# Changes to a nanobody against V-type sodium ATPase subunit E

The target was a putative subunit E of a V-type sodium ATPase.

Target sequence: MSDISDLKASVLEQAHEKGRLLLAEATEKIEQEAKEREAQLVRQKLGQREQQLKEISRRSQRDIQQLENQKRQSTLVIKQRVLRELFEEAYAQMAAWSPAEEEHFLKSVLAKYPEKELALTFGALSAEKFSSSQLEDLKRSFPQVHFSDQSIAGQAGFVLSQGRVDDSYLYRDLLDSVWQEESYRLAQDIFKDQAE

Starting nanobody, numbered sequentially along the chain: QVQLVESGGGLVQAGGSLRLSCAASGSIFNLNRMGWYRQAPGKQRDFLAVIYSIGTINYADSVKGRFTISRDNAKNTAYLQMNSLKVEDTAVYYCAALIVGGTRTMYWGQGTQVTVSS

The predicted pose of the binder on its target:
């Protein structure tokens, strides 16, 4: 009775102790794996968050660049329109010059060509302002200048010719040259500090 | 130096349309106005249309409403769209451009023939 019963009780106690140890070991392994997976999920979420922040930043930079481009385009369009209106008004004022004002401008230009034989062709809008006597007075004042009997239709001002070289003093040509310079300066100012 | 080359001329029936092109090339610094002219045999060269760099356009009365000038500043090219062509529109068509340097100098193309048949 005692030898068999004592042996049976000892074997059962060893089996329960091994069972407790295996369960403790398995529990510890599961807890370790859970900690490792938790750490992996935290790193994965931080990486995803970093990627989302980078994408938001890139999108924000593109949107800012688009708004800056729209602003530059709108500013350029407005400045060009304002300049065009001013230049049309300036042309209208020059085209409405009196004969005395046109003569004064002509004399100031001809001072740049002393003692040179020149041909001069008026724009029709300027030619029609002079009376026959005023035109004869101009010819008398500038005997070195050959005044053409023909005029340039639809133009105010004049063209000076020497040999094969023409120099246009038509009022639209003068103003168009100034327009082209101002348009360049406006574009330069708009793009002065741009980085690509 | 500067060259102007016209294209798009040819034979067309009365009432038809043509589009002329004028390309400017070479050492172009300040290309200002571009214009179209024509010369029929035994006649003076006639002004047709001009377009300025600012975009202002003027037409001769004889072609107003039938002809349209435009330009592409990026290509240094002017165009003349000619609609409702008449036999009296038969001529050599010239492009001209004003280029600014020390002076405001006019340059001319070689011309392109336009013939309108009845």
């Amino acid at each position: 009775m005692s030898d068999i019963s004592d042996l049976k009780a000892s074997v059962l106690e060893q089996a329960h102790e091994k069972g407790r140890l295996l369960l403790a070991e398995a529990t510890e392994k599961i807890e370790q794996e859970a900690k490792e997976r938790e750490a992996q999920l935290v790193r994965q979420k931080l990486g995803q968050r970093e990627q989302q922040l980078k994408e938001i930043s890139r999108r924000s930079q593109r949107d800012i660049q688009q708004l800056e481009n729209q602003k530059r385009q709108s500013t350029l369009v407005i400045k060009q329109r304002v300049l065009r209106e001013l230049f049309e008004e300036a042309y209208a004022q020059m085209a409405a010059w009196s004969p005395a004002e046109e003569e004064h401008f002509l004399k100031s230009v001809l001072a740049k060509y002393p003692e040179k034989e020149l041909a001069l062709t008026f724009g029709a809008l300027s030619a029609e302002k002079f009376s026959s006597s005023q035109l004869e007075d101009l010819k008398r004042s500038f005997p070195q200048v050959h005044f053409s009997d023909q005029s340039i239709a639809g133009q105010a001002g004049f063209v000076l010719s020497q040999g094969r070289v023409d120099d246009s003093y038509l009022y639209r040509d003068l103003l168009d040259s100034v327009w082209q310079e101002e348009s360049y300066r406006l574009a330069q100012d708009i793009f002065k500090d741009q980085a690509e | 130096q500067v060259q102007l080359v016209e294209s798009g001329g040819g034979l067309v029936q009365a009432g038809g349309s043509l589009r002329l092109s004028c390309a400017a090339s070479g050492s172009i610094f300040n290309l200002n106005r571009m214009g179209w002219y024509r010369q029929a045999p035994g006649k003076q060269r006639d002004f047709l249309a001009v377009i300025y760099s600012i975009g202002t356009i003027n037409y001769a009365d004889s072609v107003k409403g039938r002809f349209t000038i435009s330009r592409d500043n990026a290509k240094n090219t002017a165009y003349l769209q000619m609609n409702s062509l008449k036999v009296e529109d038969t001529a050599v068509y010239y492009c001209a451009a004003l280029i600014v340097g020390g002076t405001r100098t006019m340059y001319w193309g070689q011309g392109t023939q336009v013939t309108v048949s009845s």

All structures and effects on binding were computed rather than measured.

## N30D/N32S/T105Y

N30D/N32S/T105Y made predicted binding much weaker. In the parent sequence, CDR1 residue N32 had hydrogen-bonded to target S177, while N30 grazed target Q180 and CDR3 residue T105 grazed target D166. The mutant could not be placed reliably on the target. Adding a negative charge near this acidic surface may have hurt, but the changes were not separated here.

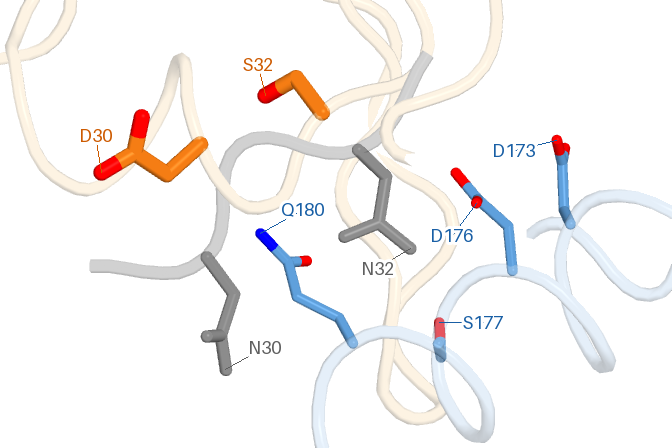
N32S and N30D overlaid on the parent pose near target D173, D176, S177 and Q180, with old side chains gray, new ones orange and target residues blue. Throughout, dashed lines are the polar contacts of just the one model drawn; the description keeps to bonds found in a majority of the models.

## V100S/G102P/R104G

The computed outcome of V100S/G102P/R104G was a large loss of binding. Within CDR3, V100 had only brushed target S177, and G102 had no lasting contact. R104, however, had formed a salt bridge with target D167, hydrogen-bonded to the S168 backbone and packed against S168 and L174. Losing that side chain plausibly explains why no dependable pose emerged, though proline may also have distorted the loop.

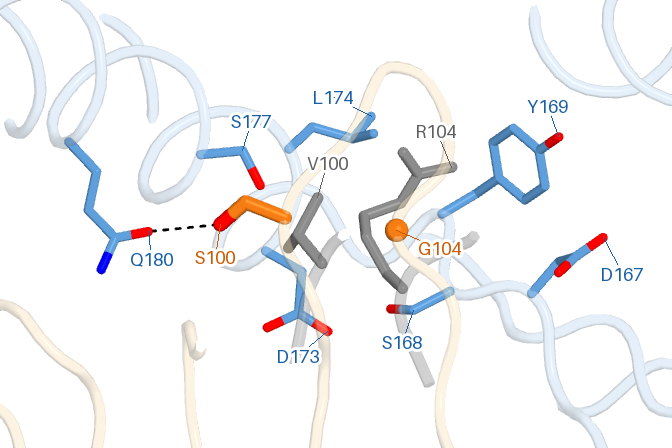
R104G and V100S beside target D167, S168, L174 and S177.

## N32L/R33N/T56N

With N32L/R33N/T56N built in, the nanobody was predicted to be a far looser partner. Binder R33 had formed a salt bridge with target D173, while N32 and CDR2 residue T56 had hydrogen-bonded to target S177 and E88, respectively. Leucine has no polar side-chain group, and asparagine cannot replace arginine's charge. The mutant's position on the target was uncertain.

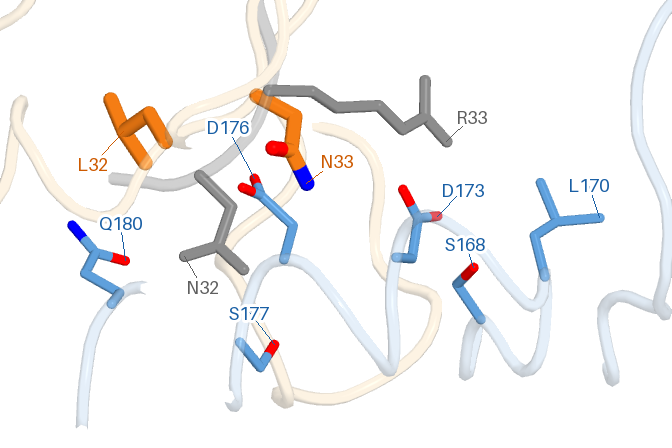
R33N and N32L overlaid on the parent pose near target D173, D176 and S177.

## L31H

In predicted binding, L31H was a big step backward from the parent sequence. Binder L31 had hydrogen-bonded to target Q180 through its backbone, which histidine could also do, so the contacts do not explain the lack of a reliable pose. Perhaps leucine helped shape CDR1.

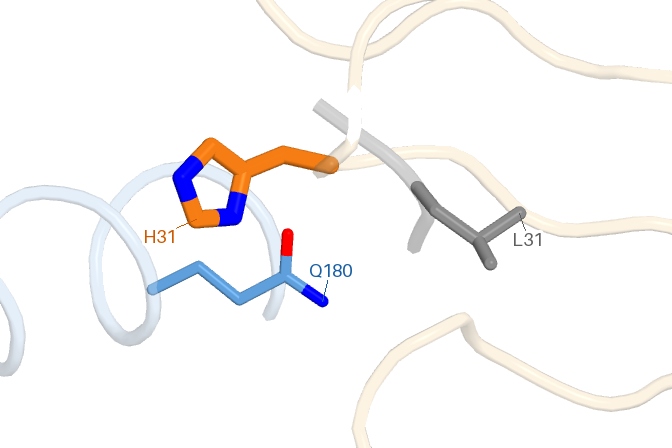
L31H beside target Q180.

## N32S

For N32S alone, modelled affinity declined sharply, and no clear binding arrangement emerged. Serine is polar but shorter than asparagine, so it may have failed to reach target S177. This change could by itself account for the result of N30D/N32S/T105Y.

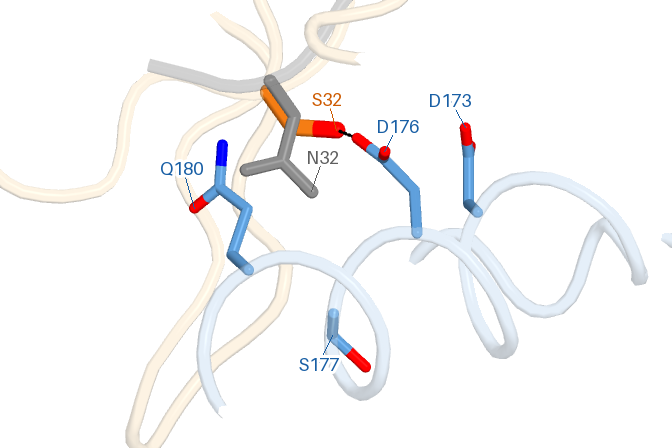
N32S among target D173, D176, S177 and Q180.

## T105L

T105L made computed binding far weaker, leaving the pose unresolved. Binder T105 had made only glancing contact with target D166, too little to explain the loss. Its hydroxyl may have suited this polar edge or supported the loop around neighboring R104.

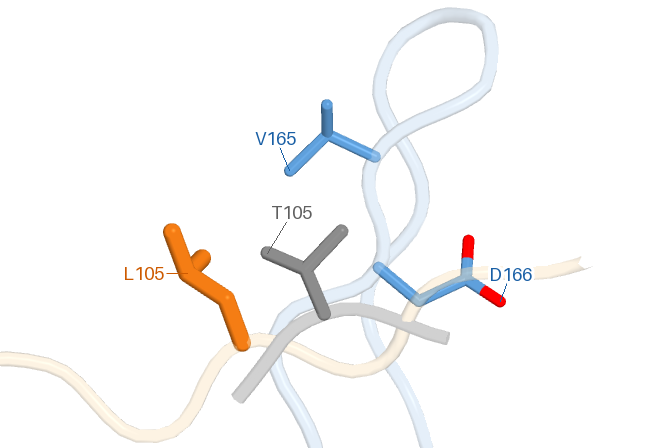
T105L beside target V165 and D166.

## I57T

The predicted outcome of I57T was no real change in binding. Neither residue at this CDR2 position touched the target consistently, which probably explains the tolerance. Binder R33 gained a backbone hydrogen bond to target D176, but with no overall benefit, and the change was not kept.

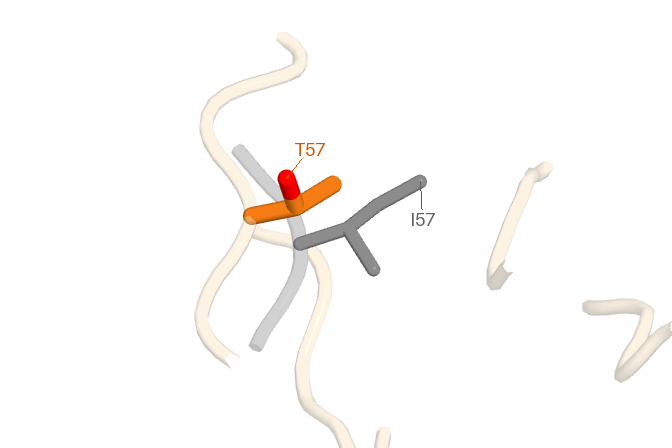
I57T, with no target residue close enough to show.

## V100F

With V100F, the target was predicted to find the nanobody a tighter partner. Like valine, phenylalanine only brushed target S177, but binder R104 gained packing against target D173. The larger ring may therefore have acted indirectly, settling CDR3 against the target helix. V100F was carried into the parent sequence.

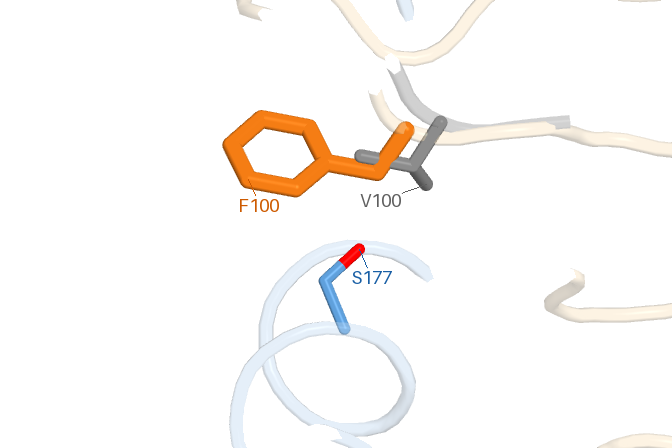
V100F beside target S177.

## L31E/N32Q/I54L

In modelled binding, L31E/N32Q/I54L fell far behind the new parent sequence. Binder I54 had packed against target R84 and W179, with a backbone hydrogen bond to D176, while L31 and N32 had engaged target Q180 and S177. No trustworthy pose remained. Glutamate brought negative charge near an acidic helix, and the other changes altered side-chain length or branching, so any could have contributed.

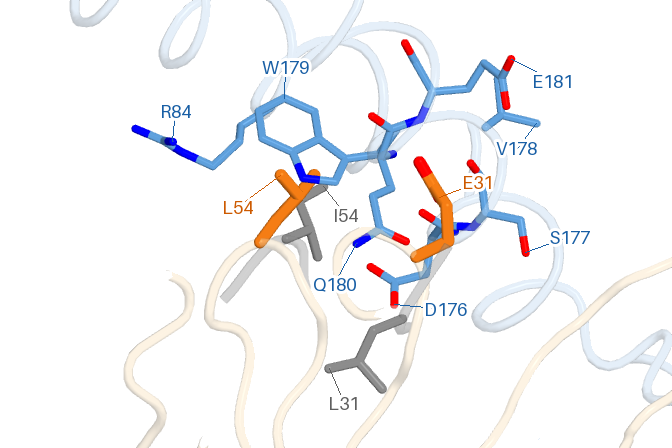
I54L and L31E overlaid on the parent pose near target R84, D176, W179 and Q180.

## N30L/T56A/R104G

For N30L/T56A/R104G, predicted affinity dropped steeply, with no settled pose. Binder N30 had rested against target Q180, and alanine could not keep T56's hydrogen bond to target E88. Glycine removed R104's packing against target S168, D173 and L174. Both mutants containing R104G fared badly, suggesting that the arginine mattered, although neither isolated it.

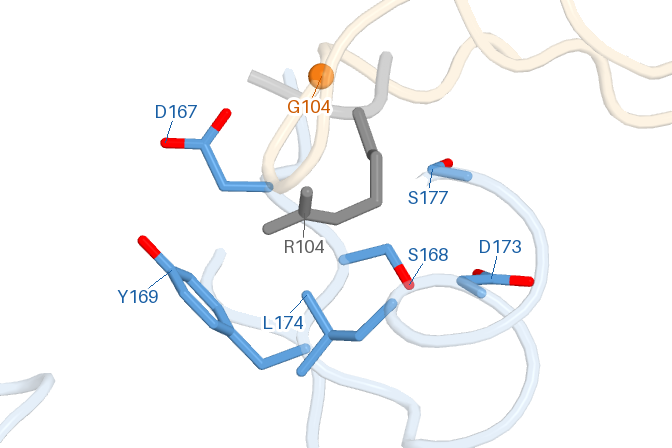
R104G beside target D167, S168, D173 and L174.

## N32L/R33S/T56N

N32L/R33S/T56N made expected binding much weaker and left the complex poorly defined. Like asparagine earlier, serine at binder position 33 could not form the salt bridge with target D173. The side-chain hydrogen bonds to target S177 and E88 were also at stake, so the loss could not be assigned to R33S alone.

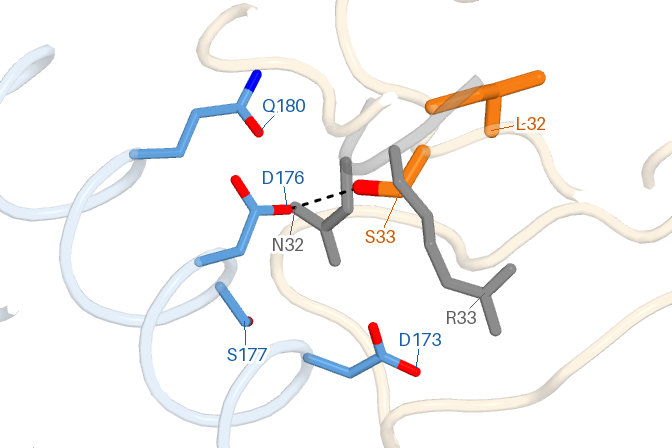
R33S and N32L near target D173, D176, S177 and Q180.

## L31A/I54F/T105V

The modelled outcome of L31A/I54F/T105V was a major loss of binding, without a credible pose. Alanine shortened the binder residue beside target Q180, phenylalanine may have crowded target R84 and W179, and valine removed a hydroxyl near target V165 and D166. Positions 31 and 105 had each already proved sensitive on their own.

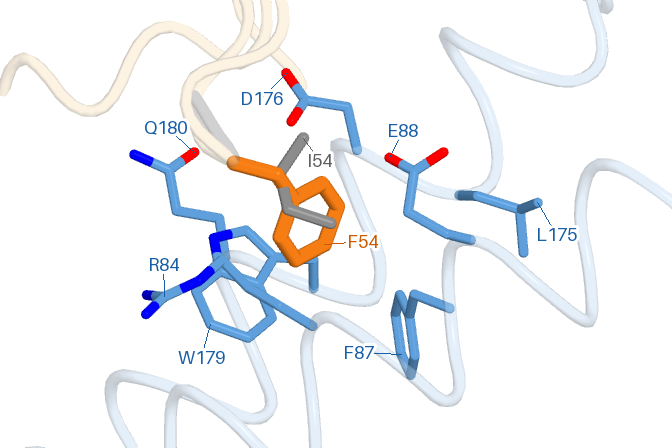
I54F overlaid on the parent pose near target R84, F87, D176 and W179.

## I54S

With I54S, the nanobody was predicted to be a much looser partner. Serine made no lasting target contact, giving up isoleucine's packing against target R84 and W179 and the backbone hydrogen bond to D176. This CDR2 foothold was apparently lost with nothing to replace it.

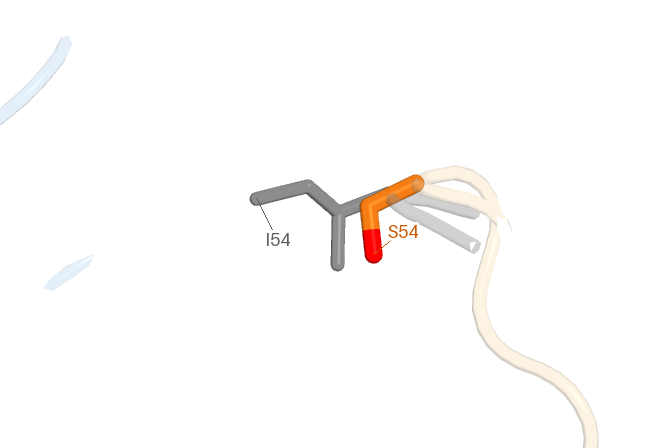
I54S with the old binder overlaid on the new pose, and no target residue close enough to show.

## N30H/I54D/T56N

In predicted binding, N30H/I54D/T56N was an improvement over the parent sequence. Binder H30 packed against target Q180, as asparagine had. D54 and N56 made no steady contacts, surrendering those with target R84, E88, D176 and W179. Meanwhile, binder F29 gained packing against target Q180, E181 and Y184.

The nanobody seems to have shifted, trading its CDR2 foothold for an aromatic contact in CDR1. Such compensation could explain the contrast with I54S, though no single change could be credited. All three were carried forward.

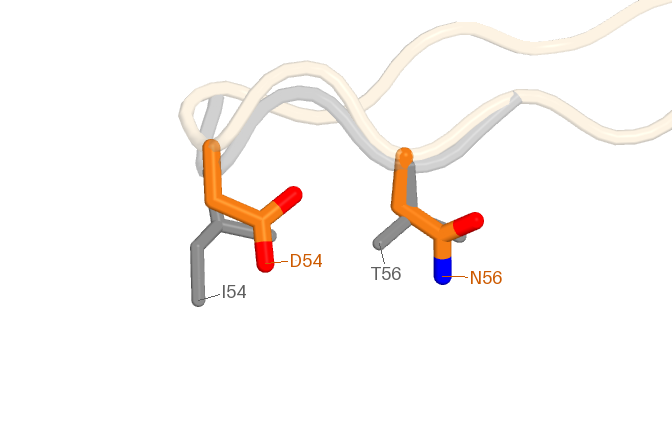
I54D and T56N with the old binder overlaid on the new pose, and no target residue close enough to show.

## N32A/R33W/L98Y

For N32A/R33W/L98Y, computed affinity fell heavily, and no reliable pose was found. Binder N32 no longer had a steady contact, but R33 still formed its salt bridge with target D173, against which CDR3 residue L98 also packed. Bulky aromatics probably crowded this spot while removing the complementary charge.

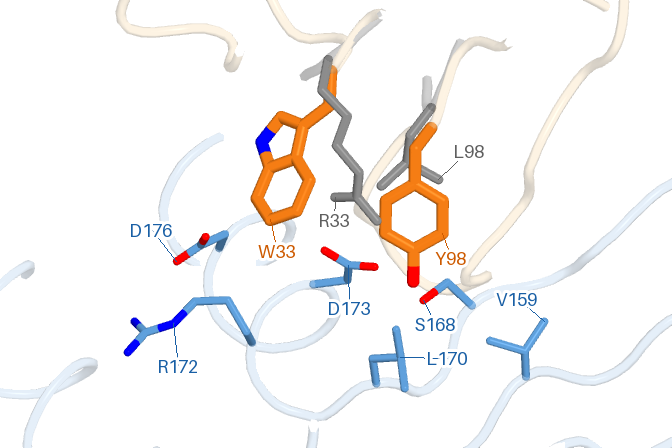
R33W and L98Y overlaid on the parent pose near target L170, R172, D173 and D176.

## F100P/R104K/T105V

F100P/R104K/T105V made predicted binding far weaker, with the pose left in doubt. In the parent sequence, F100 now packed against target D176 and S177, R104 lay across target S168, Y169, D173, L174 and S177, and T105 skimmed target V165 to D167. Lysine kept the charge but lacked arginine's flat, hydrogen-bonding tip. Proline's constraint on the backbone or the loss of threonine's hydroxyl could equally have upset CDR3.

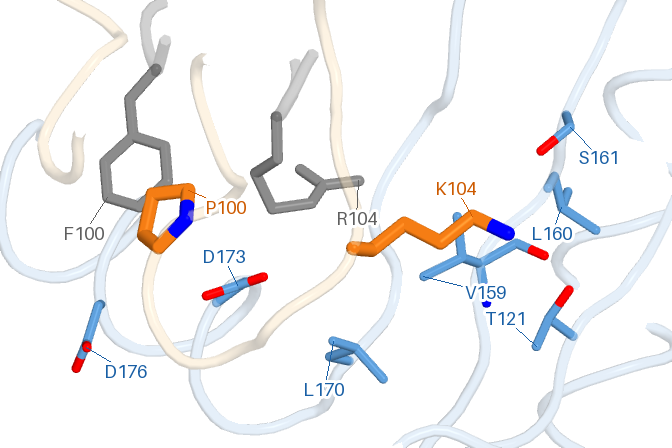
R104K and F100P overlaid on the parent pose near target L170, D173 and D176.

## What the predictions favor

The best design carried N30H/I54D/T56N/V100F. Its predicted binding was far better than that of the starting nanobody, and its interface was modelled with confidence.

Final sequence: QVQLVESGGGLVQAGGSLRLSCAASGSIFHLNRMGWYRQAPGKQRDFLAVIYSDGNINYADSVKGRFTISRDNAKNTAYLQMNSLKVEDTAVYYCAALIFGGTRTMYWGQGTQVTVSS

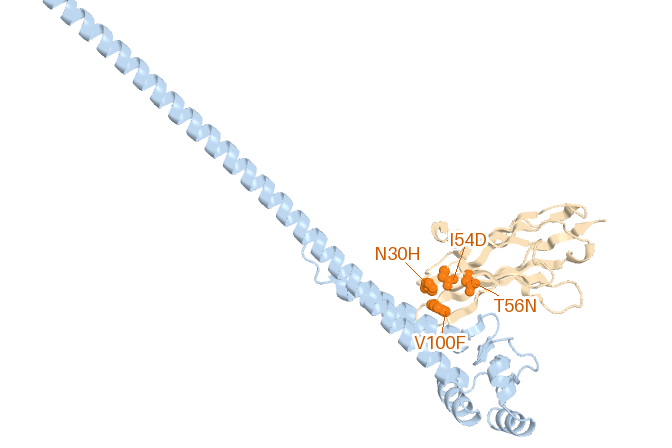
The whole final complex, with the target pale blue, the binder pale orange and side chains that differ from the start as orange spheres.

The predictions favored a binder that covered the target helix from D173 to Y184 and the adjacent strand. Target D173 was met by the positive charge of binder R33 and the compact hydrophobic side chain of L98. The long arginine at binder position 104 packed across helix and strand while hydrogen-bonding to the target S168 backbone. Aromatic rings suited the helix surface, with binder F100 on target D176 and S177, and F29 on Q180, E181 and Y184. Binder H30 also rested on target Q180.

Hydrogen bonds completed the interface: from the backbones of binder G102 and M106 to target E181 and D166, and from framework residues Q44 and W108 to target Q150 and D166.

The predictions argued against replacing binder R33 or R104, although these were only changed alongside other residues. They also favored keeping L31, N32 and T105, where single changes were costly in the starting design despite modest contacts. Giving up the packing of binder I54 was tolerated only when new contacts formed elsewhere.